The target is a DUF6984 family protein from Aureibaculum: MKPIRDLTKEEIELTTYLLSLIPEFDVEIPKKAWTMDDEEMGSISFDLEGKAEFGEVLIQAEYEDTDGVTVLITLTEDKGGNLFELDFWKTDFTKLIEYPKPEKINQENDNN

The starting binder is a nanobody, numbered sequentially along its chain: EVQLVESGGGLVQAGGSLRLSCVASGITLKNSPTAWYRQPPGNERDWVATIMVNFTIYADSVKGRFTVSRDNAKNTLYLQMNSLEPEDTATYYCWDGSGKIWGQGTLVTVSS

Predicted starting complex, target first:
Amino acid sequence: MKPIRDLTKEEIELTTYLLSLIPEFDVEIPKKAWTMDDEEMGSISFDLEGKAEFGEVLIQAEYEDTDGVTVLITLTEDKGGNLFELDFWKTDFTKLIEYPKPEKINQENDNN
Amino acid sequence: EVQLVESGGGLVQAGGSLRLSCVASGITLKNSPTAWYRQPPGNERDWVATIMVNFTIYADSVKGRFTVSRDNAKNTLYLQMNSLEPEDTATYYCWDGSGKIWGQGTLVTVSS
């Protein structure tokens, strides 16, 4: 069951920010996604028909939720170059308390 | 069938080093976020480190002492543990985020 829905304002804001960190990446953010079954960690899939294949990781980042627990974020593309998933992994496997705003995001790759 | 098998645990004196291995079968670690967790005796399982396609990230308590790595040809995740402290005593588990599966664990005992 895939409850397809519009992206929330917070999802749009986060995805826009993450894409801005990728030089010369020009992919439009889909208007719809579905919430993945990940124990309310907030992961969404842009693969509305379930027929796309994972292609590549575009960017990875992390933030600290309000309970002090690290949350890992992965934005991916499919083999066609379209956004695939915005994935969250809270390291203690509990649900997200606060959806991350861009100012809370830390990216290890951004050391340059 | 997906399996993760940890090895390399043992008894070591404080200040010593150990290298743990996690061999995966039935799943390919290269494209998967994989992690080490540890469970101290009588306590909850704690996150230690994660390796993702583009970066590694560590719990504050192990930064600078532990290094996670992956050998894609051997489908094996490693944890190099240096400057071990008694507080590092735990059963260490490998976790794979794609398969959502745990290994059976390997015991590390650090004596003072």
């Amino acid at each position: 069951m895939k409850p397809i829905r519009d992206l929330t304002k917070e999802e749009i804001e986060l995805t826009t920010y993450l894409l801005s960190l990728i030089p010369e990446f020009d992919v439009e953010i889909p208007k719809k996604a579905w919430t993945m079954d990940d124990e309310e960690m907030g992961s969404i899939s842009f693969d509305l028909e379930g027929k796309a294949e994972f292609g590549e990781v575009l960017i990875q980042a992390e933030y600290e939720d309000t309970d002090g627990v690290t949350v890992l974020i992965t934005l991916t593309e499919d083999k066609g170059g379209n956004l695939f998933e915005l994935d969250f992994w809270k390291t203690d496997f509990t649900k997200l308390i606060e959806y991350p705003k861009p100012e809370k995001i830390n990216q290890e790759n951004d050391n340059n | 069938e997906v399996q993760l098998v940890e090895s390399g645990g043992g008894l070591v004196q404080a200040g010593g080093s150990l290298r743990l291995s996690c061999v995966a079968s039935g799943i390919t670690l290269k494209n998967s976020p994989t992690a080490w967790y540890r469970q101290p005796p009588g306590n909850e399982r704690d996150w230690v480190a994660t390796i993702m396609v583009n970066f590694t990230i560590y719990a504050d308590s192990v930064k600078g002492r532990f290094t996670v790595s992956r050998d894609n040809a051997k489908n094996t995740l490693y944890l190099q543990m240096n400057s071990l402290e008694p507080e590092d005593t735990a059963t260490y588990y490998c976790w794979d985020g794609s398969g959502k599966i745990w290994g059976q664990g390997t015991l590390v005992t650090v004596s003072s």

All structures and binding outcomes here are computed, and none is measured.

Problem: After the N54Q swap in the binder's CDR2, does predicted binding go down?

Solution: No, it stays level, and the starting design remains the baseline. Both residues hydrogen-bond to the target's Q60 through their backbone, so the longer side chain probably matters little.

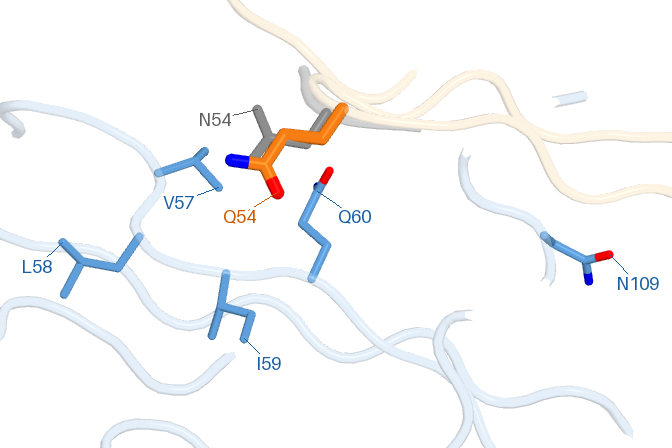
N54Q, with the old side chain in gray, the new one in orange, and target residues including V57, Q60 and N109 in blue. Each close-up shows one of several predicted models, with close polar atoms joined by dashes; the discussion ignores those that don't recur across predictions.

Problem: For predicted binding, is the variant with T50V and T56K an upgrade or a downgrade?

Solution: A downgrade, so neither swap stays. In CDR2, T50 rests against the target's L72 and W89, while T56 only grazes its E108. The variant cannot be placed reliably on the target, leaving no contacts to show which swap is responsible.

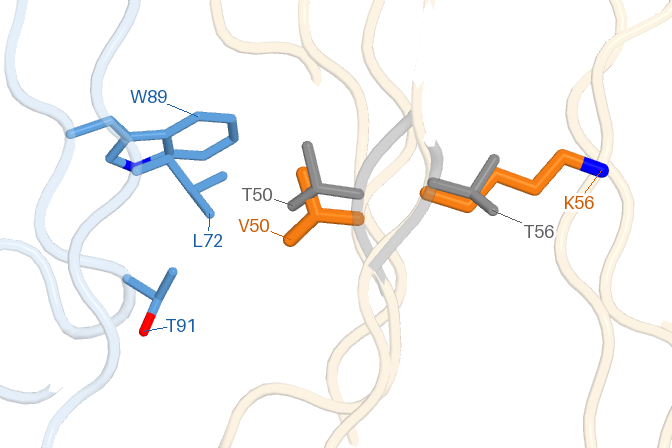
T50V and T56K, with target residues L72, W89 and T91.

Problem: What does F55Q do to the modelled strength of the complex?

Solution: It weakens it, and F55 stays. The CDR2 phenylalanine lies against the target's Q60 and E108, whereas glutamine hardly reaches Q60. The binder's I57 also loses the target's E62. A flat ring seems to cover this patch better than a flexible amide.

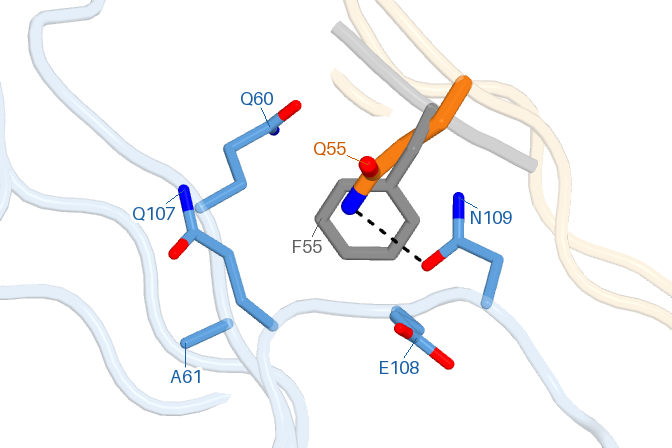
F55Q beside the target's Q60, A61 and E108.

Problem: Is F55Y expected to be a favourable change for binding?

Solution: It is neutral, and the baseline stands. Tyrosine keeps the contact with the target's Q60 but not with E108. Retaining a six-membered ring may be why it succeeds in holding level where glutamine does not.

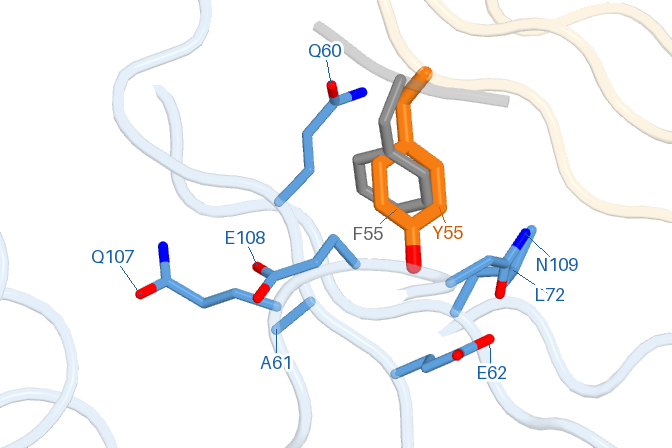
F55Y beside the target's Q60, E62 and E108.

Problem: Does the T34L variant gain or lose predicted affinity?

Solution: Neither, so the swap is dropped. Threonine and leucine at this CDR1 position both merely brush the target's W89, so the added hydrophobic bulk apparently has little to press against.

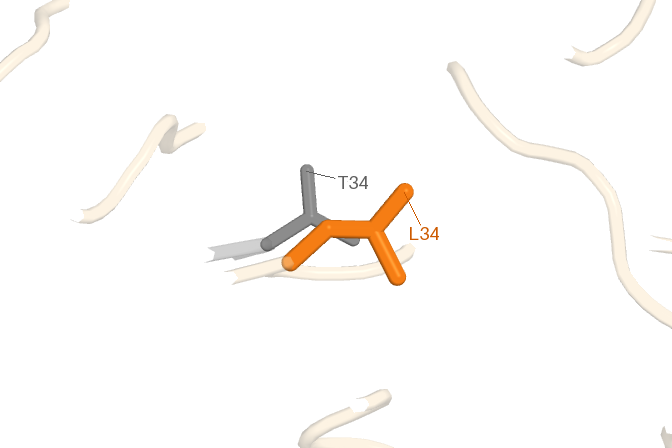
T34L, with no target residue near enough to be drawn.

Problem: After T50N, does modelled binding go down?

Solution: No, it stays level, and T50 is retained. Asparagine still meets the target's L72 but leaves W89, while the binder's F55 picks up the target's N109. Threonine's contact with W89 appears dispensable here.

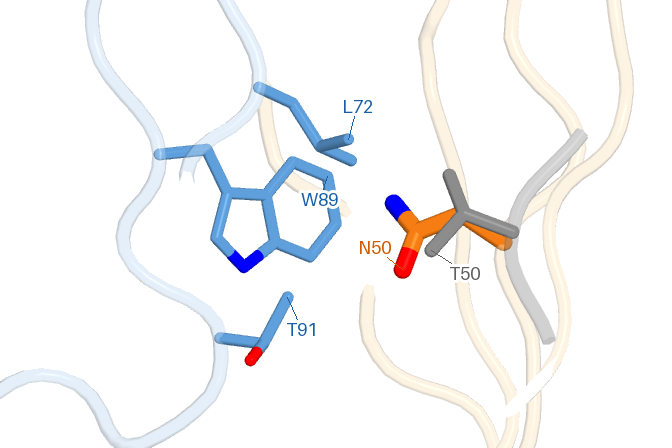
T50N near the target's L72, W89 and T91.

Problem: Is F55Y with K100D a predicted upgrade or downgrade?

Solution: A sideways move, leaving the baseline unchanged. Y55 lies against the target's Q60 and D110 and hydrogen-bonds to its E62. In CDR3, K100 skims the target's acidic D37 and D38, but aspartate makes no lasting contact. The binder's Y37 also loses its hydrogen bond to the target's W89, so gains and losses may cancel.

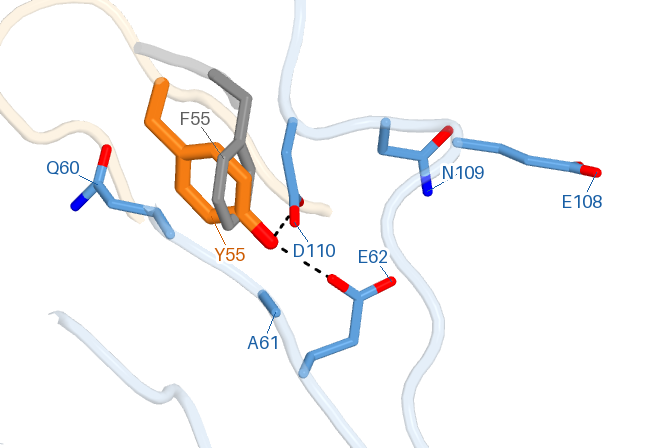
F55Y from this step, with the target's Q60, E62 and D110.

Problem: What does T56D do to the computed strength of the complex?

Solution: Nothing notable, and it is not kept. A glancing contact with the target's E108 gives way to equally faint ones with N109 and D110. The new charge is probably too loosely engaged to matter.

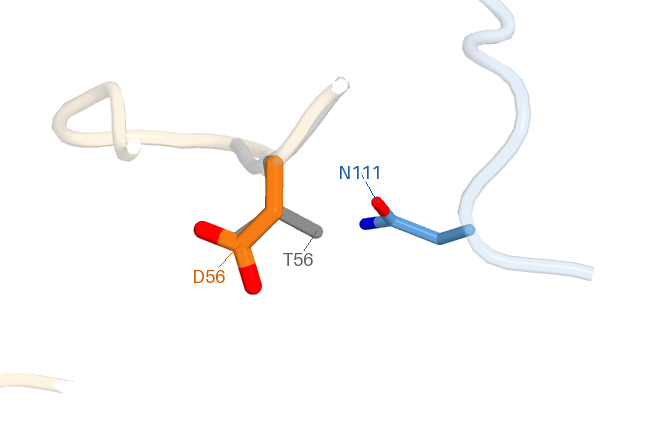
T56D near the target's N111.

Problem: Is N54L favourable for predicted binding?

Solution: It is neutral, so N54 stays. Leucine preserves the backbone hydrogen bond to the target's Q60 and adds packing against V57, I59 and Q60. The extra contact brings no evident benefit, again suggesting that this side chain counts for little.

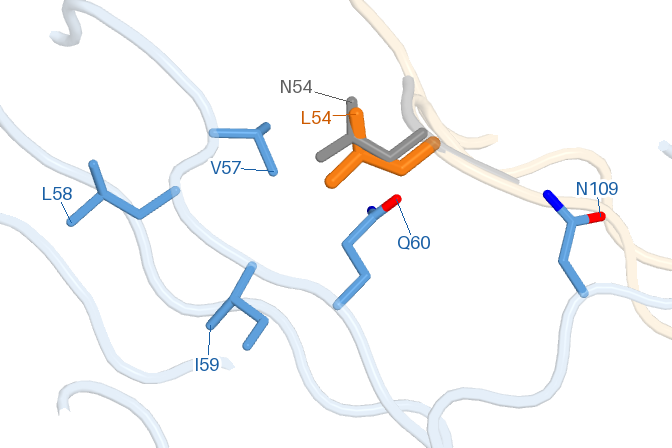
N54L beside the target's V57, I59 and Q60.

Problem: Does the P33L variant gain or lose modelled affinity?

Solution: It gains affinity and becomes the baseline. Both CDR1 residues sit against the target's W89, but leucine may fit the indole ring better or free the backbone from proline's constraint. Elsewhere, the binder's M52 moves from the target's Q60 to V57, and Y58 reaches its N112. The binder's Y37 loses its hydrogen bond to W89, and F55 leaves E108, so the contacts alone do not settle the cause.

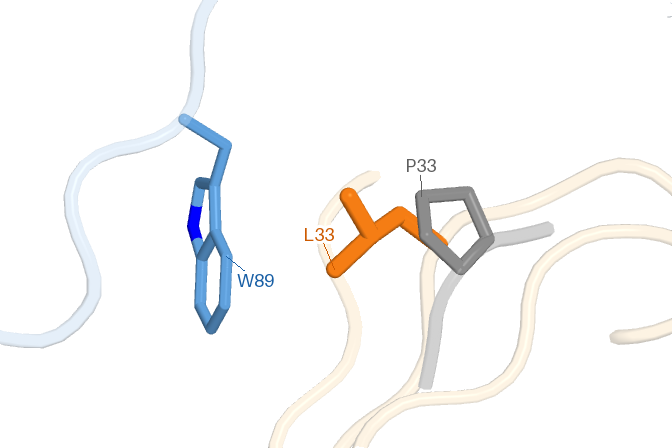
P33L against the target's W89.

Problem: After F55L and Y58T together, does predicted binding go down?

Solution: Yes, and both are discarded. L55 keeps the target's Q60 but loses V57, as does the binder's M52. T58 trades tyrosine's packing against the target's N112 for a hydrogen bond to D110. Removing two CDR2 rings may cost more than that bond returns, though their effects cannot be separated.

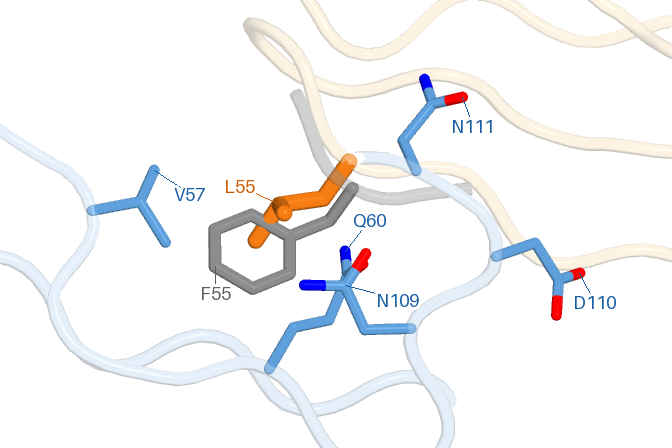
F55L from this step, with the target's V57, Q60 and N109.

Problem: Is V53T with I57V an upgrade or a downgrade in the model?

Solution: Neither, and the baseline holds. In CDR2, T53 gives up valine's contact with the target's V57 and forms a backbone hydrogen bond to Q60. The shorter side chain at binder position 57 keeps the target's L72 but loses E62 and E108. The binder's M52 shifts onto Q60 and L72, perhaps compensating.

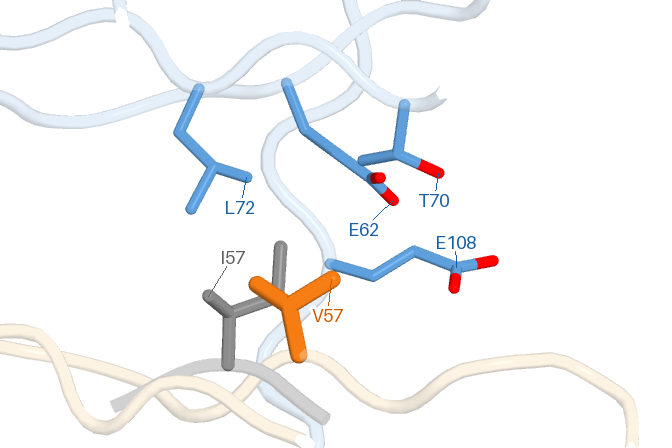
I57V from this step, with the target's E62, T70 and L72.

Problem: What do L33V and F55W do to the predicted strength of the complex?

Solution: They weaken it, so neither is kept. V33 still touches the target's W89, while W55 leaves V57 and Q60 for A61, E62 and E108. The binder shifts position, and its Y58 loses the target's N112. Either the shorter valine or the bulkier tryptophan could be spoiling the fit.

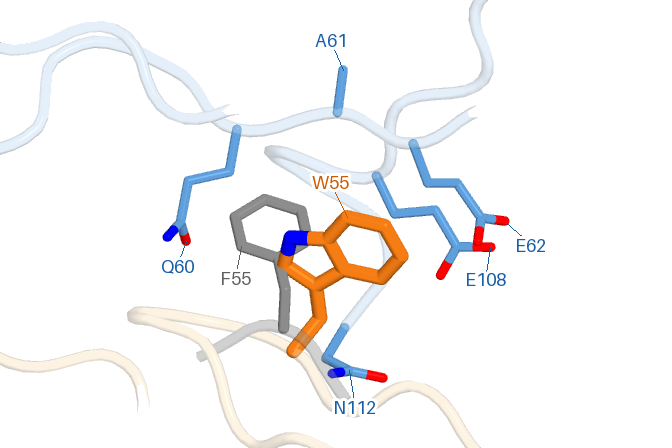
F55W near the target's A61, E62 and E108, with the old binder laid onto the new pose.

Problem: Are Y58K and G97R together expected to favour binding?

Solution: Yes, and both enter the baseline. G97 in CDR3 has no stable contact, but arginine forms salt bridges with the target's D38 and D87, hydrogen-bonds to the backbone of F88 and lies against W89. Its long, positive side chain suits acids beside an aromatic ring. K58 only grazes the target's N112, and the binder's Y37 regains its bond to W89. R97 is the likelier contributor, but no variant isolates it.

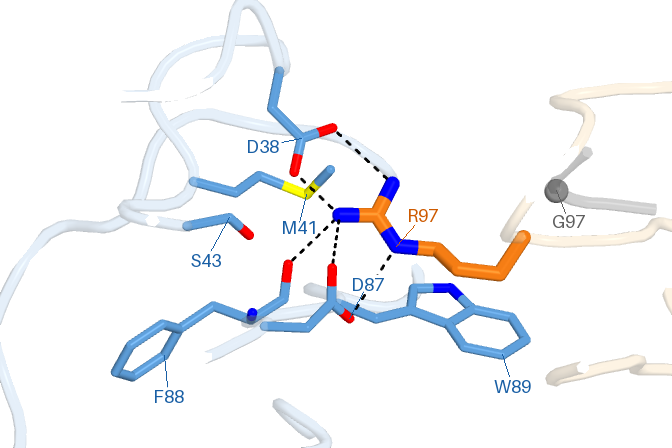
G97R from this step, with the target's D38, D87, F88 and W89.

Problem: Does the M52R variant gain or lose predicted affinity?

Solution: It gains affinity and becomes the baseline. Methionine rests on the target's Q60 and L72. Arginine keeps L72, packs against and hydrogen-bonds to T74, and forms a salt bridge with D87. The backbones of the binder's N54 and T56 also bond to the target's N109. These gains seem to outweigh contacts that the binder's A35 and Y37 lose around the target's W89 and T91.

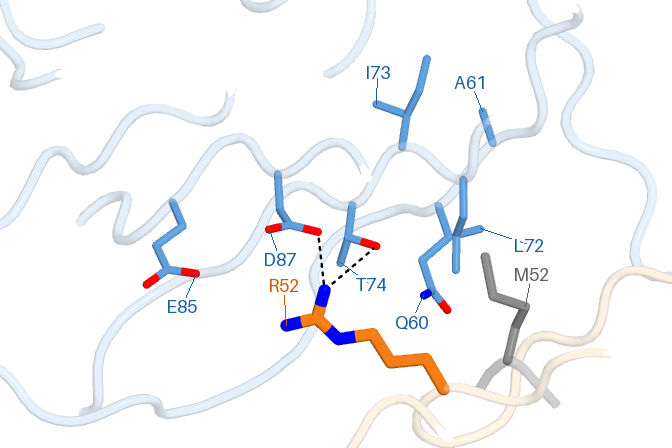
M52R among the target's L72, T74 and D87.

Problem: After I57Y and K58R, does computed binding go down?

Solution: Yes, sharply, and both are dropped. Y57 adds the target's Q60 and N109 to isoleucine's contacts with E62 and L72. R58 replaces lysine's hydrogen bonds and packing at the target's D110 with a salt bridge. However, the binder's F55 loses A61 and L72, and N54 loses its bond to N109. The larger residues may crowd CDR2, though neither can be blamed alone.

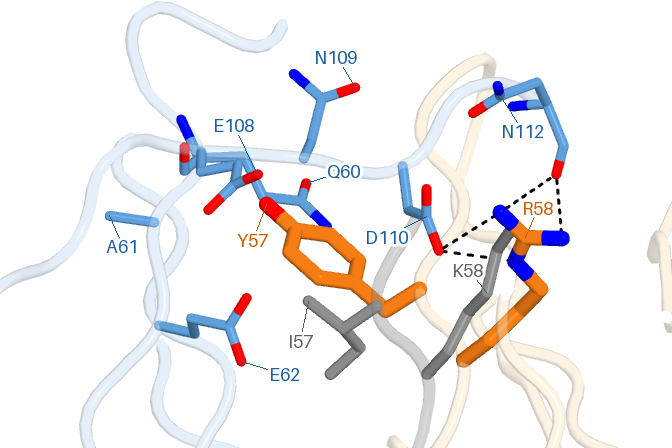
I57Y and K58R, with the target's Q60, E62, N109 and D110.

Problem: For predicted binding, is W95F an upgrade or a downgrade?

Solution: A large downgrade, so W95 stays in CDR3. Phenylalanine still meets the target's W89 and F93, but the binder shifts. Its R52 loses the salt bridge to the target's D87, and its N54 loses the bond to N109. Tryptophan's larger ring may set the position on which those contacts depend.

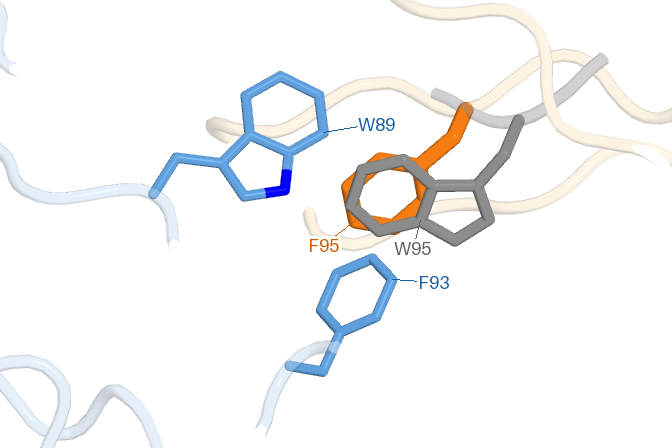
W95F against the target's W89 and F93.

Problem: What does L33I do to the modelled strength of the complex?

Solution: It weakens it greatly, and L33 stays. Leucine touches the target's L72 and W89, whereas isoleucine touches T74 and W89. The binder's R52 loses both its hold on T74 and its salt bridge to D87. Branching closer to the backbone may let isoleucine intrude where the arginine sits.

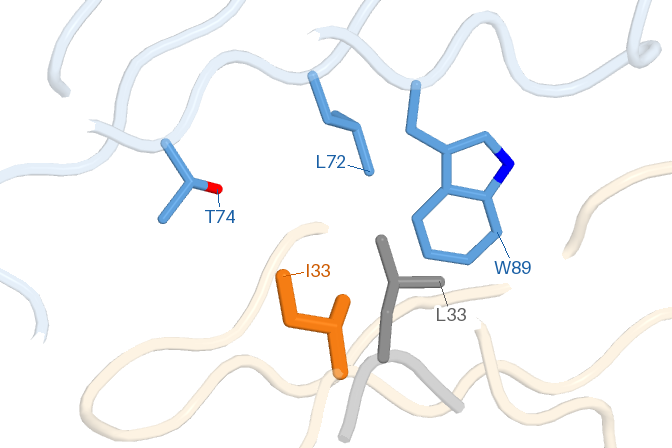
L33I among the target's L72, T74 and W89.

Problem: Is N54D with F55Y favourable for predicted binding?

Solution: Yes, and both join the baseline. D54 gives up the backbone bond to the target's N109 and only brushes N109 and N111. Y55 retains most of phenylalanine's packing and adds hydrogen bonds to the target's E62 and the backbone of E108 and N109. The binder's K63 gains a salt bridge with E108, while T56 loses a bond to N109. F55Y alone is neutral on the starting design, so the gain may depend on D54 or on the swaps adopted since.

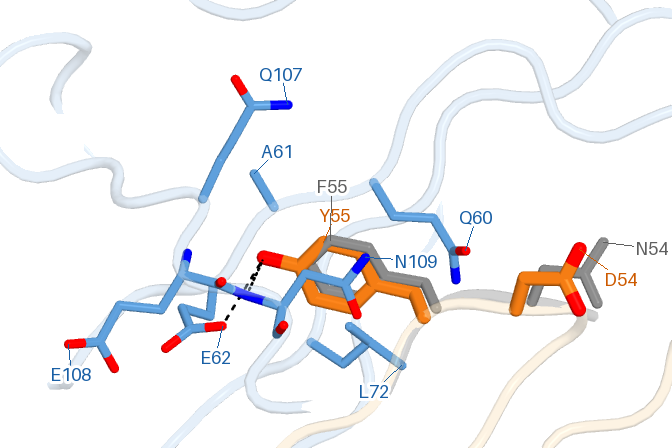
F55Y and N54D, with the target's Q60, E62, E108 and N109.

The best design carries P33L, M52R, N54D, F55Y, Y58K and G97R. It is predicted to bind far better than the start, with a confidently modelled interface.

Its sequence is: EVQLVESGGGLVQAGGSLRLSCVASGITLKNSLTAWYRQPPGNERDWVATIRVDYTIKADSVKGRFTVSRDNAKNTLYLQMNSLEPEDTATYYCWDRSGKIWGQGTLVTVSS

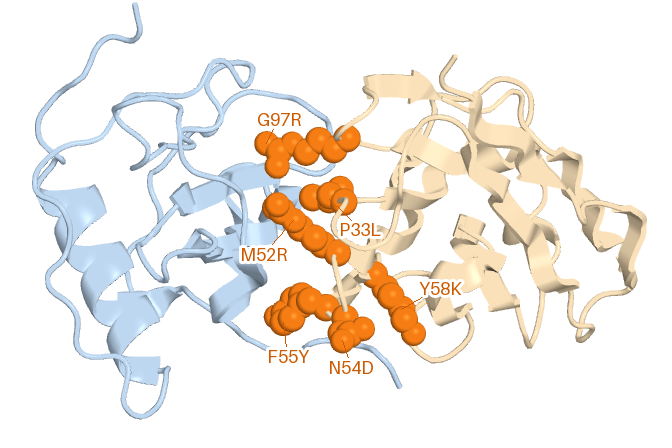
The whole final complex, with the target in pale blue, the binder in pale orange and the changed side chains as orange spheres.

The predictions favour a hydrophobic core over the target's L72, W89 and F93, with leucine at binder position 33 and tryptophan at 95, supported by the framework aromatics Y37, W47 and W102. Beside that core, they favour long, positive side chains reaching the target's D87: arginine at 52 and probably at 97.

In CDR2, they favour phenylalanine or tyrosine at 55 against the target's Q60, with tyrosine also able to bond to E62. The binder's I57 covers E62 and L72, while T56, K58 and K63 engage the target's polar tail from E108 to N111. Position 54 tolerates varied side chains.

The predictions disfavour isoleucine at 33, phenylalanine at 95, glutamine at 55 and enlarging 57 and 58 together. Above all, they warn against swaps that keep or add local contacts while dislodging R52 or the rest of CDR2.